Client: The target is a PTS EIIA type-1 domain-containing protein.

Target sequence: MEETAEASPATAAPKGEPVGLVKPVLGHIVTLEEVPDPVFSGRVMGDGFAVIPTDGTFRAPVAGKLMLVAKTLHAYAIKADNGAEVLVHIGIDTVKLKGEGFIGLRDQGDRVEVGDPIVQVDMAAVTPQVPSMATPVLVTNSKKFAVSAVDLGATDGEPVVTVTPK

Starting minibinder: QKTLEELKKEFVKYLEEKVKEYKKEDPEYAKQPDKRMLRYFSDFEFRFSPEERKMLGPFFKELIDKIQ

Computed backbone of the complex, before any changes:
């Protein structure tokens, strides 16, 4: 009996290597300056990009360890294999929904690969309750990591930015 | 309308109470600066309006810089 199983490629960058961040959700890429919240647009939480979503499946933008899933499910953070700490913040003021309209699909501590679903959002229910669904993707330890210029034309699955240890 | 100093005092008091909650939930909380920063941000967003967050932004930045 022959069994042909294609193992999922474990794409783990060695420490010190650059990693790419892809869109965590279908949608169009904007700069942080376009996010309607001065904490994000002022880069208080770090450098990166944002996505204006067209669907409600929020995924891993980078491979690594899911180091935090917010209790209210509005944000999650991944420790990439090169040590970059990547936050995905779903929409603006979404913490105030207290998890209503959000379904967690992965547990804190899980290993994730690029594109793995993390949170499912009922966009029809959530979108009217918040000022914006603009979704920042930030490197929160940006003192230790350089973030490249944003590729506004990146397609699904392509890196929007590259994150390099300083 | 509250002054910046009143807002700072409210934020510090709120965070002190939230830290007590987090330490009960996870005794190792204080040793996890990445989680502390993200929880401070969630607490900041939950407690304050967009206008208040704009006023507090530099103060919040100072707090999270000390964590890192």
């Amino acid at each position: 009996m022959e069994e042909t199983a294609e193992a999922s490629p474990a794409t783990a960058a060695p420490k010190g290597e650059p990693v790419g961040l892809v869109k965590p959700v279908l949608g169009h890429i904007v700069t942080l300056e376009e996010v309607p919240d001065p904490v994000f647009s002022g880069r208080v939480m770090g450098d990166g990009f944002a996505v204006i979503p067209t669907d409600g499946t929020f995924r891993a933008p980078v491979a690594g360890k899911l180091m935090l899933v917010a209790k209210t499910l509005h944000a999650y953070a991944i420790k990439a294999d090169n040590g970059a700490e990547v936050l995905v913040h779903i929409g603006i003021d979404t913490v105030k929904l207290k998890g209503e309209g959000f379904i967690g699909l992965r547990d804190q501590g899980d290993r994730v690969e690029v594109g793995d679903p993390i949170v499912q959002v009922d966009m029809a229910a959530v979108t009217p309750q918040v000022p914006s669904m603009a979704t920042p993707v930030l490197v929160t330890n940006s003192k230790k990591f350089a973030v490249s210029a944003v590729d506004l034309g990146a397609t699904d699955g392509e890196p929007v930015v590259t994150v390099t240890p300083k | 309308q509250k002054t910046l100093e009143e807002l700072k005092k409210e934020f510090v008091k709120y965070l002190e109470e939230k830290v007590k909650e987090y330490k009960k939930e996870d005794p190792e909380y204080a040793k996890q600066p990445d989680k502390r920063m993200l929880r401070y941000f969630s607490d900041f967003e939950f407690r304050f309006s967009p206008e208040e967050r704009k006023m507090l932004g530099p103060f919040f930045k100072e707090l999270i810089d000390k964590i890192q």

Consultant: Every structure and binding outcome here is a computed prediction, not a measurement.

Client: The first round is L38->N/F46->Y. In the binder's second helix, L38 rests on target L68 and L87, and F46 on target V95, K96 and K98. What happens?

Consultant: The pair underperforms in silico, so the starting design remains the reference, our best so far. The variant has no reliable pose. Polar asparagine may suit the target's leucines poorly, but the effects of the swaps cannot be separated.

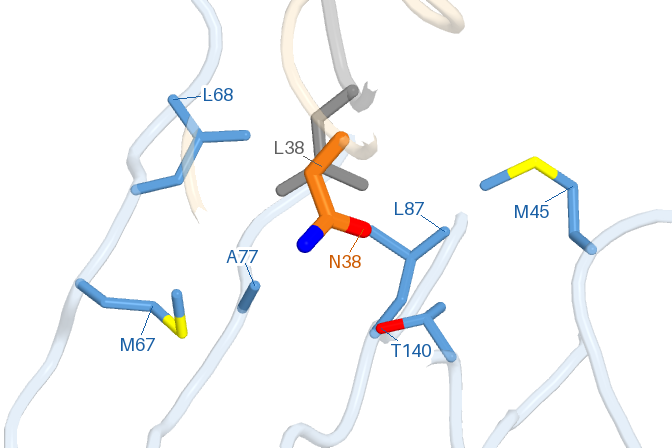
L38->N, with the old side chain gray, the new one orange and target residues, including L68 and L87, blue. Here and below, any dashes link polar atoms that lie close in one sampled model; only those that persist from model to model count as bonds in the text.

Client: What about E45->T? Binder E45 lies against target H89 and hydrogen-bonds to it, close to the target's similarly charged D37.

Consultant: The modelled interface deteriorates, and no dependable pose emerges. Giving up the H89 interaction may cost more than easing the repulsion gains.

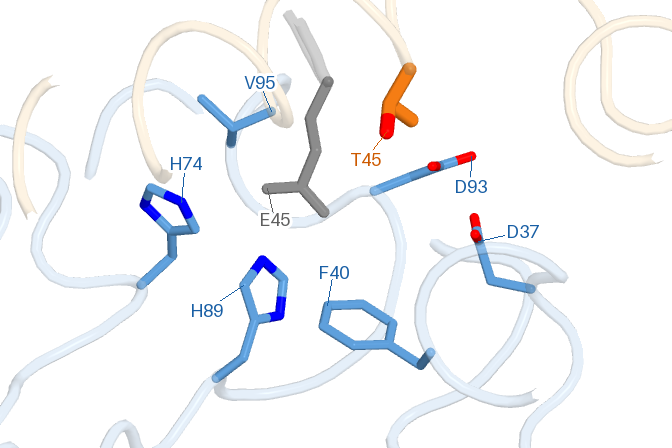
E45->T near target D37, H89 and D93.

Client: And F41->L? Binder F41 contacts target V39, F40, M45 and H89.

Consultant: It outperforms the start in silico and becomes the reference. L41 keeps target F40 and M45, while binder F60 gains target V39 and binder I64 gains M45. The smaller side chain may let the third helix settle closer. A repulsion between binder R39 and target K71 also disappears, as does binder D65's salt bridge to target K143.

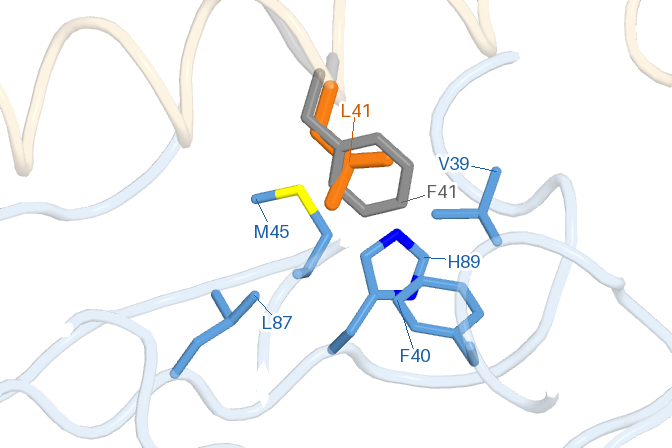
F41->L among target V39, F40, M45 and H89.

Client: Binder I64 now leans on target M45. How does I64->V fare?

Consultant: It underperforms in silico. Valine makes no lasting target contact, and binder F60 loses target V39. It is probably too short to reach the methionine.

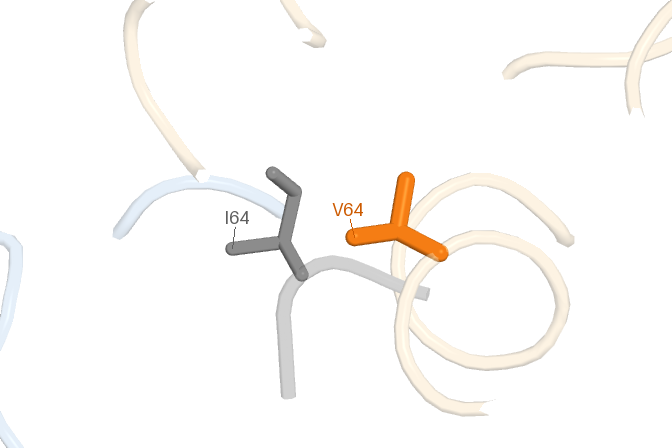
I64->V, with the old binder overlaid on the new pose.

Client: In the first helix, binder E21 only grazes target K71. What does E21->R do?

Consultant: The modelled interface deteriorates sharply. R21 finds no stable partner, and binder E25 loses its salt bridge to K71. Binder L38 shifts from target L87 to A75, and binder F46 leaves target V95. A positive charge near the lysine plausibly disturbs the docking.

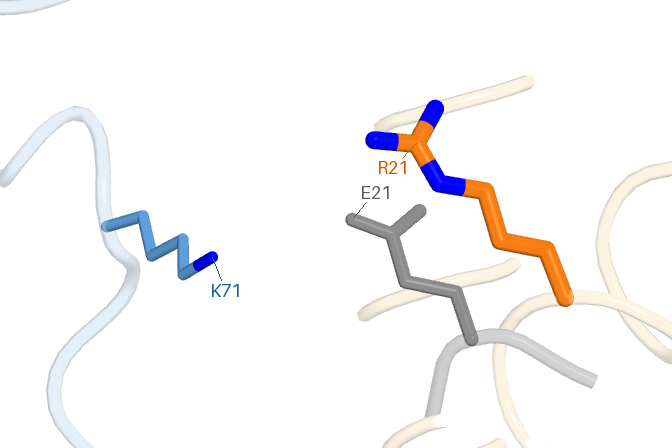
E21->R beside target K71.

Client: Binder D34 sits against target M67 and E85, acid beside acid. What comes of D34->N?

Consultant: This swap underperforms in silico. N34 keeps only M67, and binder L38, F46 and F60 lose target L87, V95 and V39, respectively. The repulsion is gone, but looser packing elsewhere seems to outweigh that.

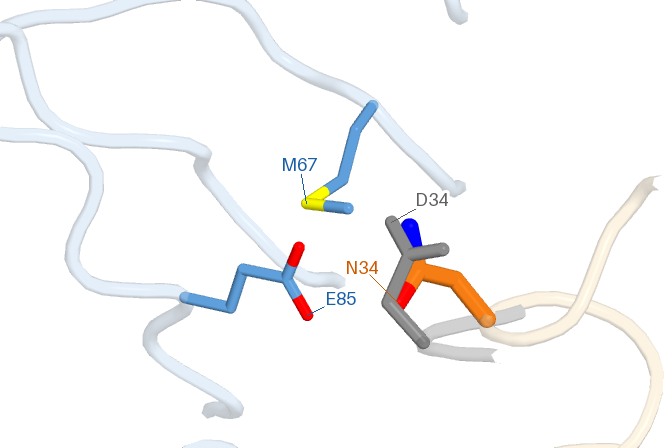
D34->N beside target M67 and E85.

Client: How about F44->E, where the binder's ring touches target V39?

Consultant: It underperforms badly in silico, with no trustworthy pose. A charge against hydrophobic V39 is probably costly, since glutamate would shed water without gaining a polar partner.

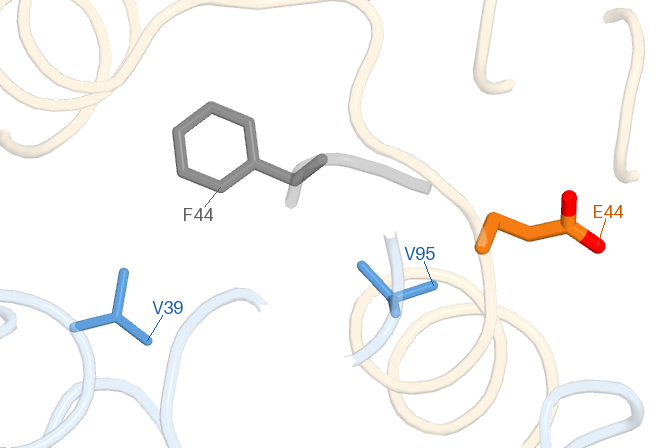
F44->E near target V39 and V95, with the variant overlaid on the earlier pose.

Client: Binder E25 forms a salt bridge with target K71. What follows from E25->N?

Consultant: The modelled interface deteriorates greatly. N25 holds no target contact, and binder F60 and I64 lose target V39 and M45, respectively. The bridge, which a short neutral amide cannot replace, may help orient the whole binder.

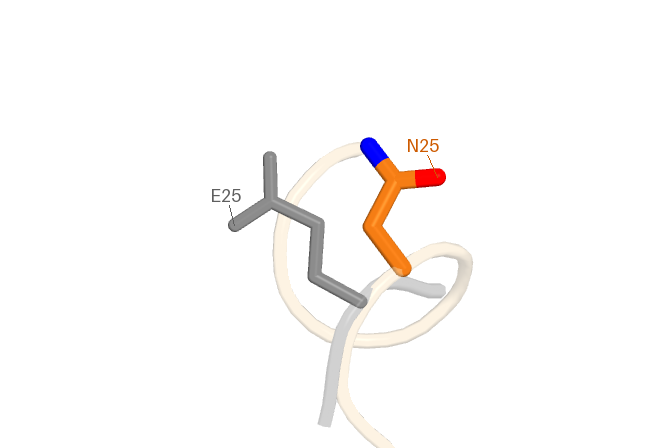
E25->N, with the old binder superimposed on the new pose.

Client: G57, in the binder's third helix, has no consistent target contact. What about G57->L?

Consultant: The modelled interface improves greatly, and the swap joins F41->L in the reference. L57 reaches target P38, V39 and V44. It likely covers hydrophobic surface that glycine leaves open, and leucine also favors a helix more than glycine does.

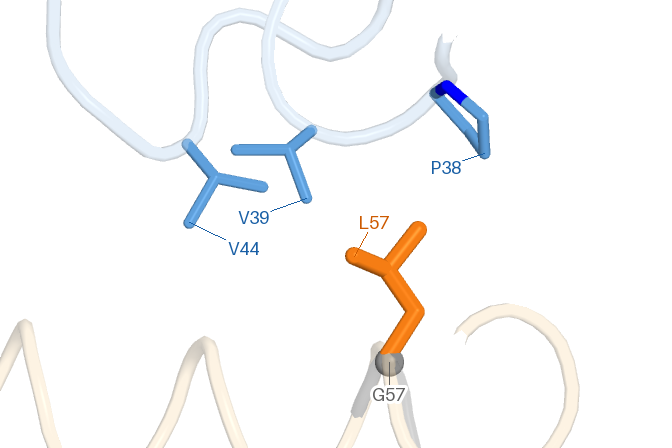
G57->L with target P38, V39 and V44.

Client: Binder D34 still meets target M67 and E85. How does D34->S compare?

Consultant: It underperforms the new reference by a wide margin in silico. S34 keeps those neighbors and adds hydrogen bonds to target E85 and T140, but binder F60 and I64 both come off target M45. That distant loss may outweigh the local gain.

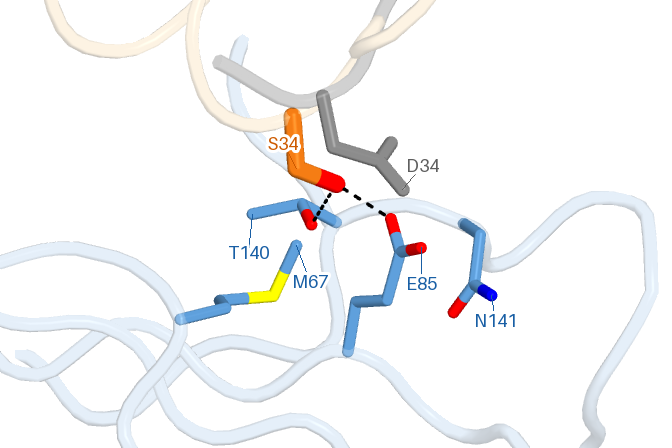
D34->S with target M67, E85 and T140.

Client: And D65->E? Binder D65 just brushes target K143.

Consultant: The modelled interface is essentially unchanged, so D65 stays. E65 also only brushes K143, which suggests that extra length buys little here. A new backbone hydrogen bond from binder F48 to target K96 brings no evident benefit.

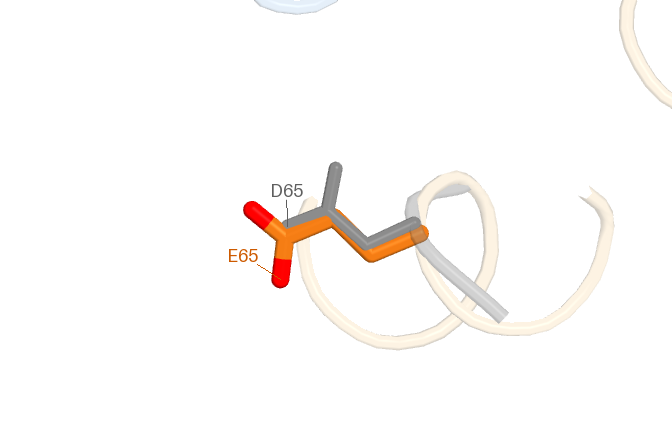
D65->E, with no target residue near enough to draw.

Client: The next round is D34->T/F44->L. Binder D34 contacts target M67 and E85, and binder F44 contacts target V39. What is the result?

Consultant: Together they outperform the reference in silico, and both carry forward. T34 hydrogen-bonds to target E85 and T140, while L44 only skims V39. Binder L38, L41 and S42 gain target A75, V39 and V95, respectively, although binder E45 loses target H89 and binder R53 loses its bridge to target D37.

The second helix may be seating more snugly, but neither swap can take the credit alone. Serine at 34 has the same hydrogen-bond partners, so those bonds are not a sufficient explanation.

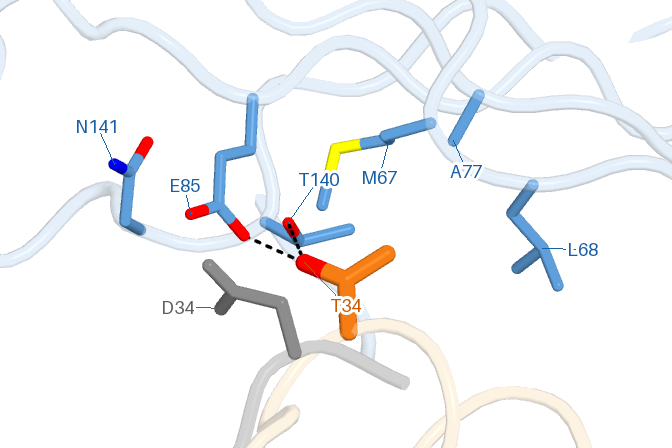
D34->T among target M67, E85, T140 and N141.

Client: Binder S42 hydrogen-bonds to target H74 and touches target V95. What does S42->N change?

Consultant: The modelled interface holds level, and the reference keeps serine. Asparagine preserves both interactions, so either small polar side chain appears to serve.

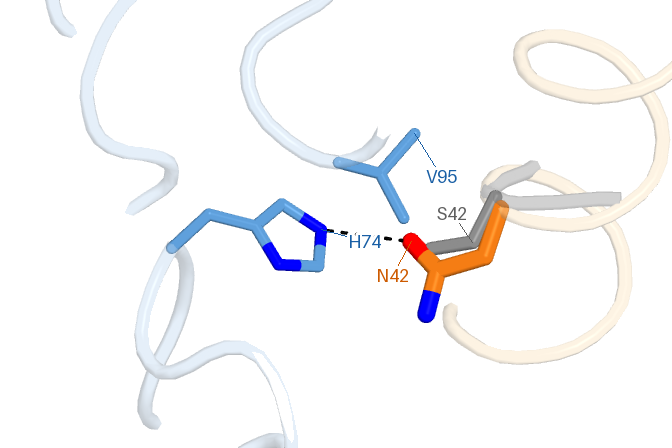
S42->N beside target H74 and V95.

Client: What about M37->E/F48->M? Binder M37 lies on target M45 and T140, while binder F48, in a loop, scarcely reaches target K96.

Consultant: The modelled interface deteriorates markedly. E37 keeps M45 but loses T140, and M48 has no persistent contact. Binder F60 loses target V39 and M45, and binder I64 loses target V44. A charge beside this hydrophobic patch is a plausible cause, though the loop swap may contribute.

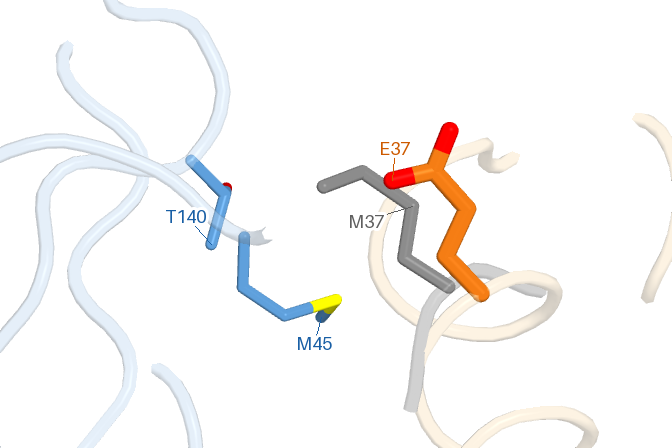
M37->E beside target M45 and T140.

Client: Binder F46 now rests along target K96 and K98. How does F46->E do?

Consultant: It roughly matches the reference in silico, and F46 stays. E46 touches target V95, as does binder E45, but forms no salt bridge with either lysine. The aromatic ring seems dispensable here.

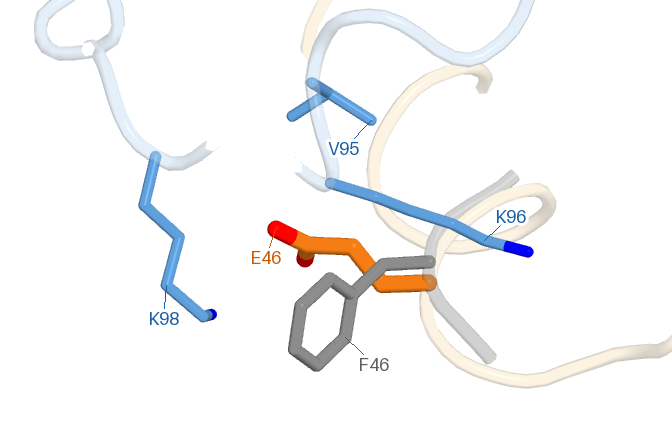
F46->E near target V95, K96 and K98.

Client: The binder's terminal Q68 hydrogen-bonds to the backbone of target T140. What happens with Q68->E?

Consultant: The variant underperforms heavily in silico, and E68 makes no sustained contact. Glutamine's amide can donate a hydrogen bond to a backbone carbonyl, whereas charged glutamate cannot, which may explain the loss.

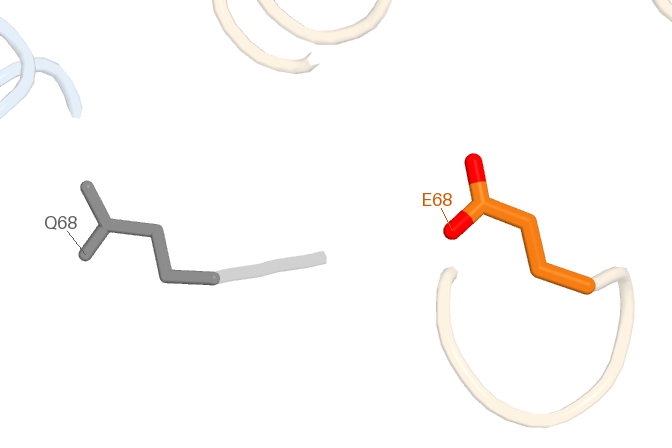
Q68->E, with the old binder placed on the new pose.

Client: And S42->N/L63->I? Binder S42 engages target H74 and V95, while binder L63 has no regular target contact.

Consultant: The modelled interface deteriorates steeply, so the reference stands. N42 keeps its partners and binder L57 picks up target V44, but binder F46, F60 and Q68 lose target K98, V39 and T140, respectively. Since S42->N alone is neutral, the cause is probably L63->I or the combination. Isoleucine branches close to the backbone and may upset the third helix's packing.

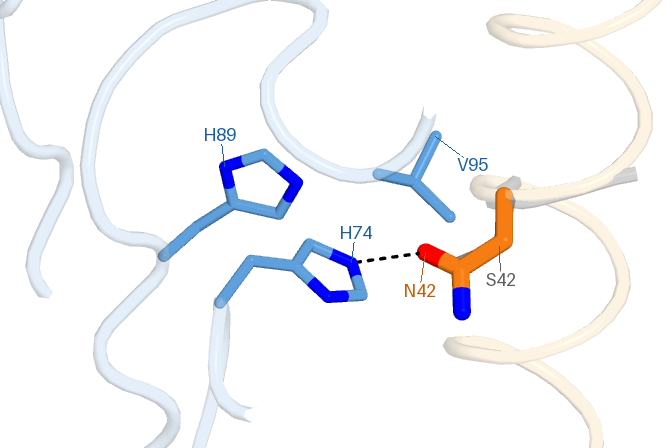
S42->N with target H74, H89 and V95.

Client: Which design comes out best overall?

Consultant: The one carrying D34->T/F41->L/F44->L/G57->L. It far outperforms the start in silico, and its interface is predicted with confidence.

Final sequence: QKTLEELKKEFVKYLEEKVKEYKKEDPEYAKQPTKRMLRYLSDLEFRFSPEERKMLLPFFKELIDKIQ

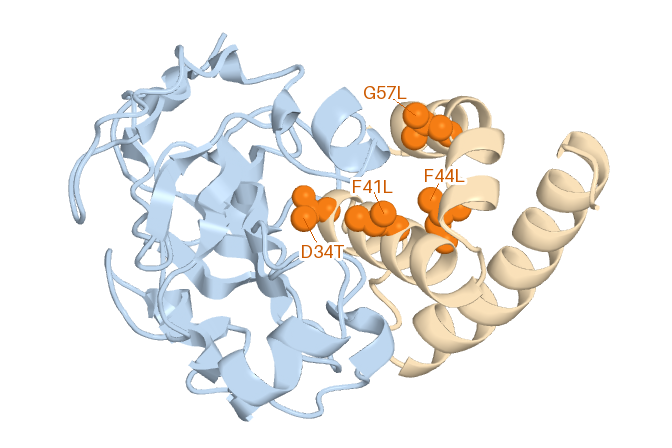
The final complex, with the target pale blue, the binder pale orange and side chains that differ from the start as orange spheres.

Client: So what does this target want from a binder?

Consultant: The predictions favor hydrophobic cover over target P38, V39, F40, V44 and M45, supplied by binder M37, L41, L57, F60 and I64. Fit appears to matter more than bulk: leucine is preferred to phenylalanine at 41 and to glycine at 57, and isoleucine to valine at 64. Binder L38 covers another patch at target L68, A75 and L87.

Around that core, they favor an acid at binder 25, which can pair with target K71, a small polar residue at 42 for target H74, and glutamine at 68 for the backbone of target T140. Binder T34 is supported only in company with L44, while binder positions 46 and 65 tolerate glutamate.

They argue against arginine at binder 21, glutamate at 44 or 68, and asparagine or serine alone at 34. Paired swaps also cast doubt on glutamate at 37, asparagine at 38 and isoleucine at 63. Many unfavorable swaps loosen binder F60 or I64 from a distance, so the predictions favor changes that keep the third helix seated on the target.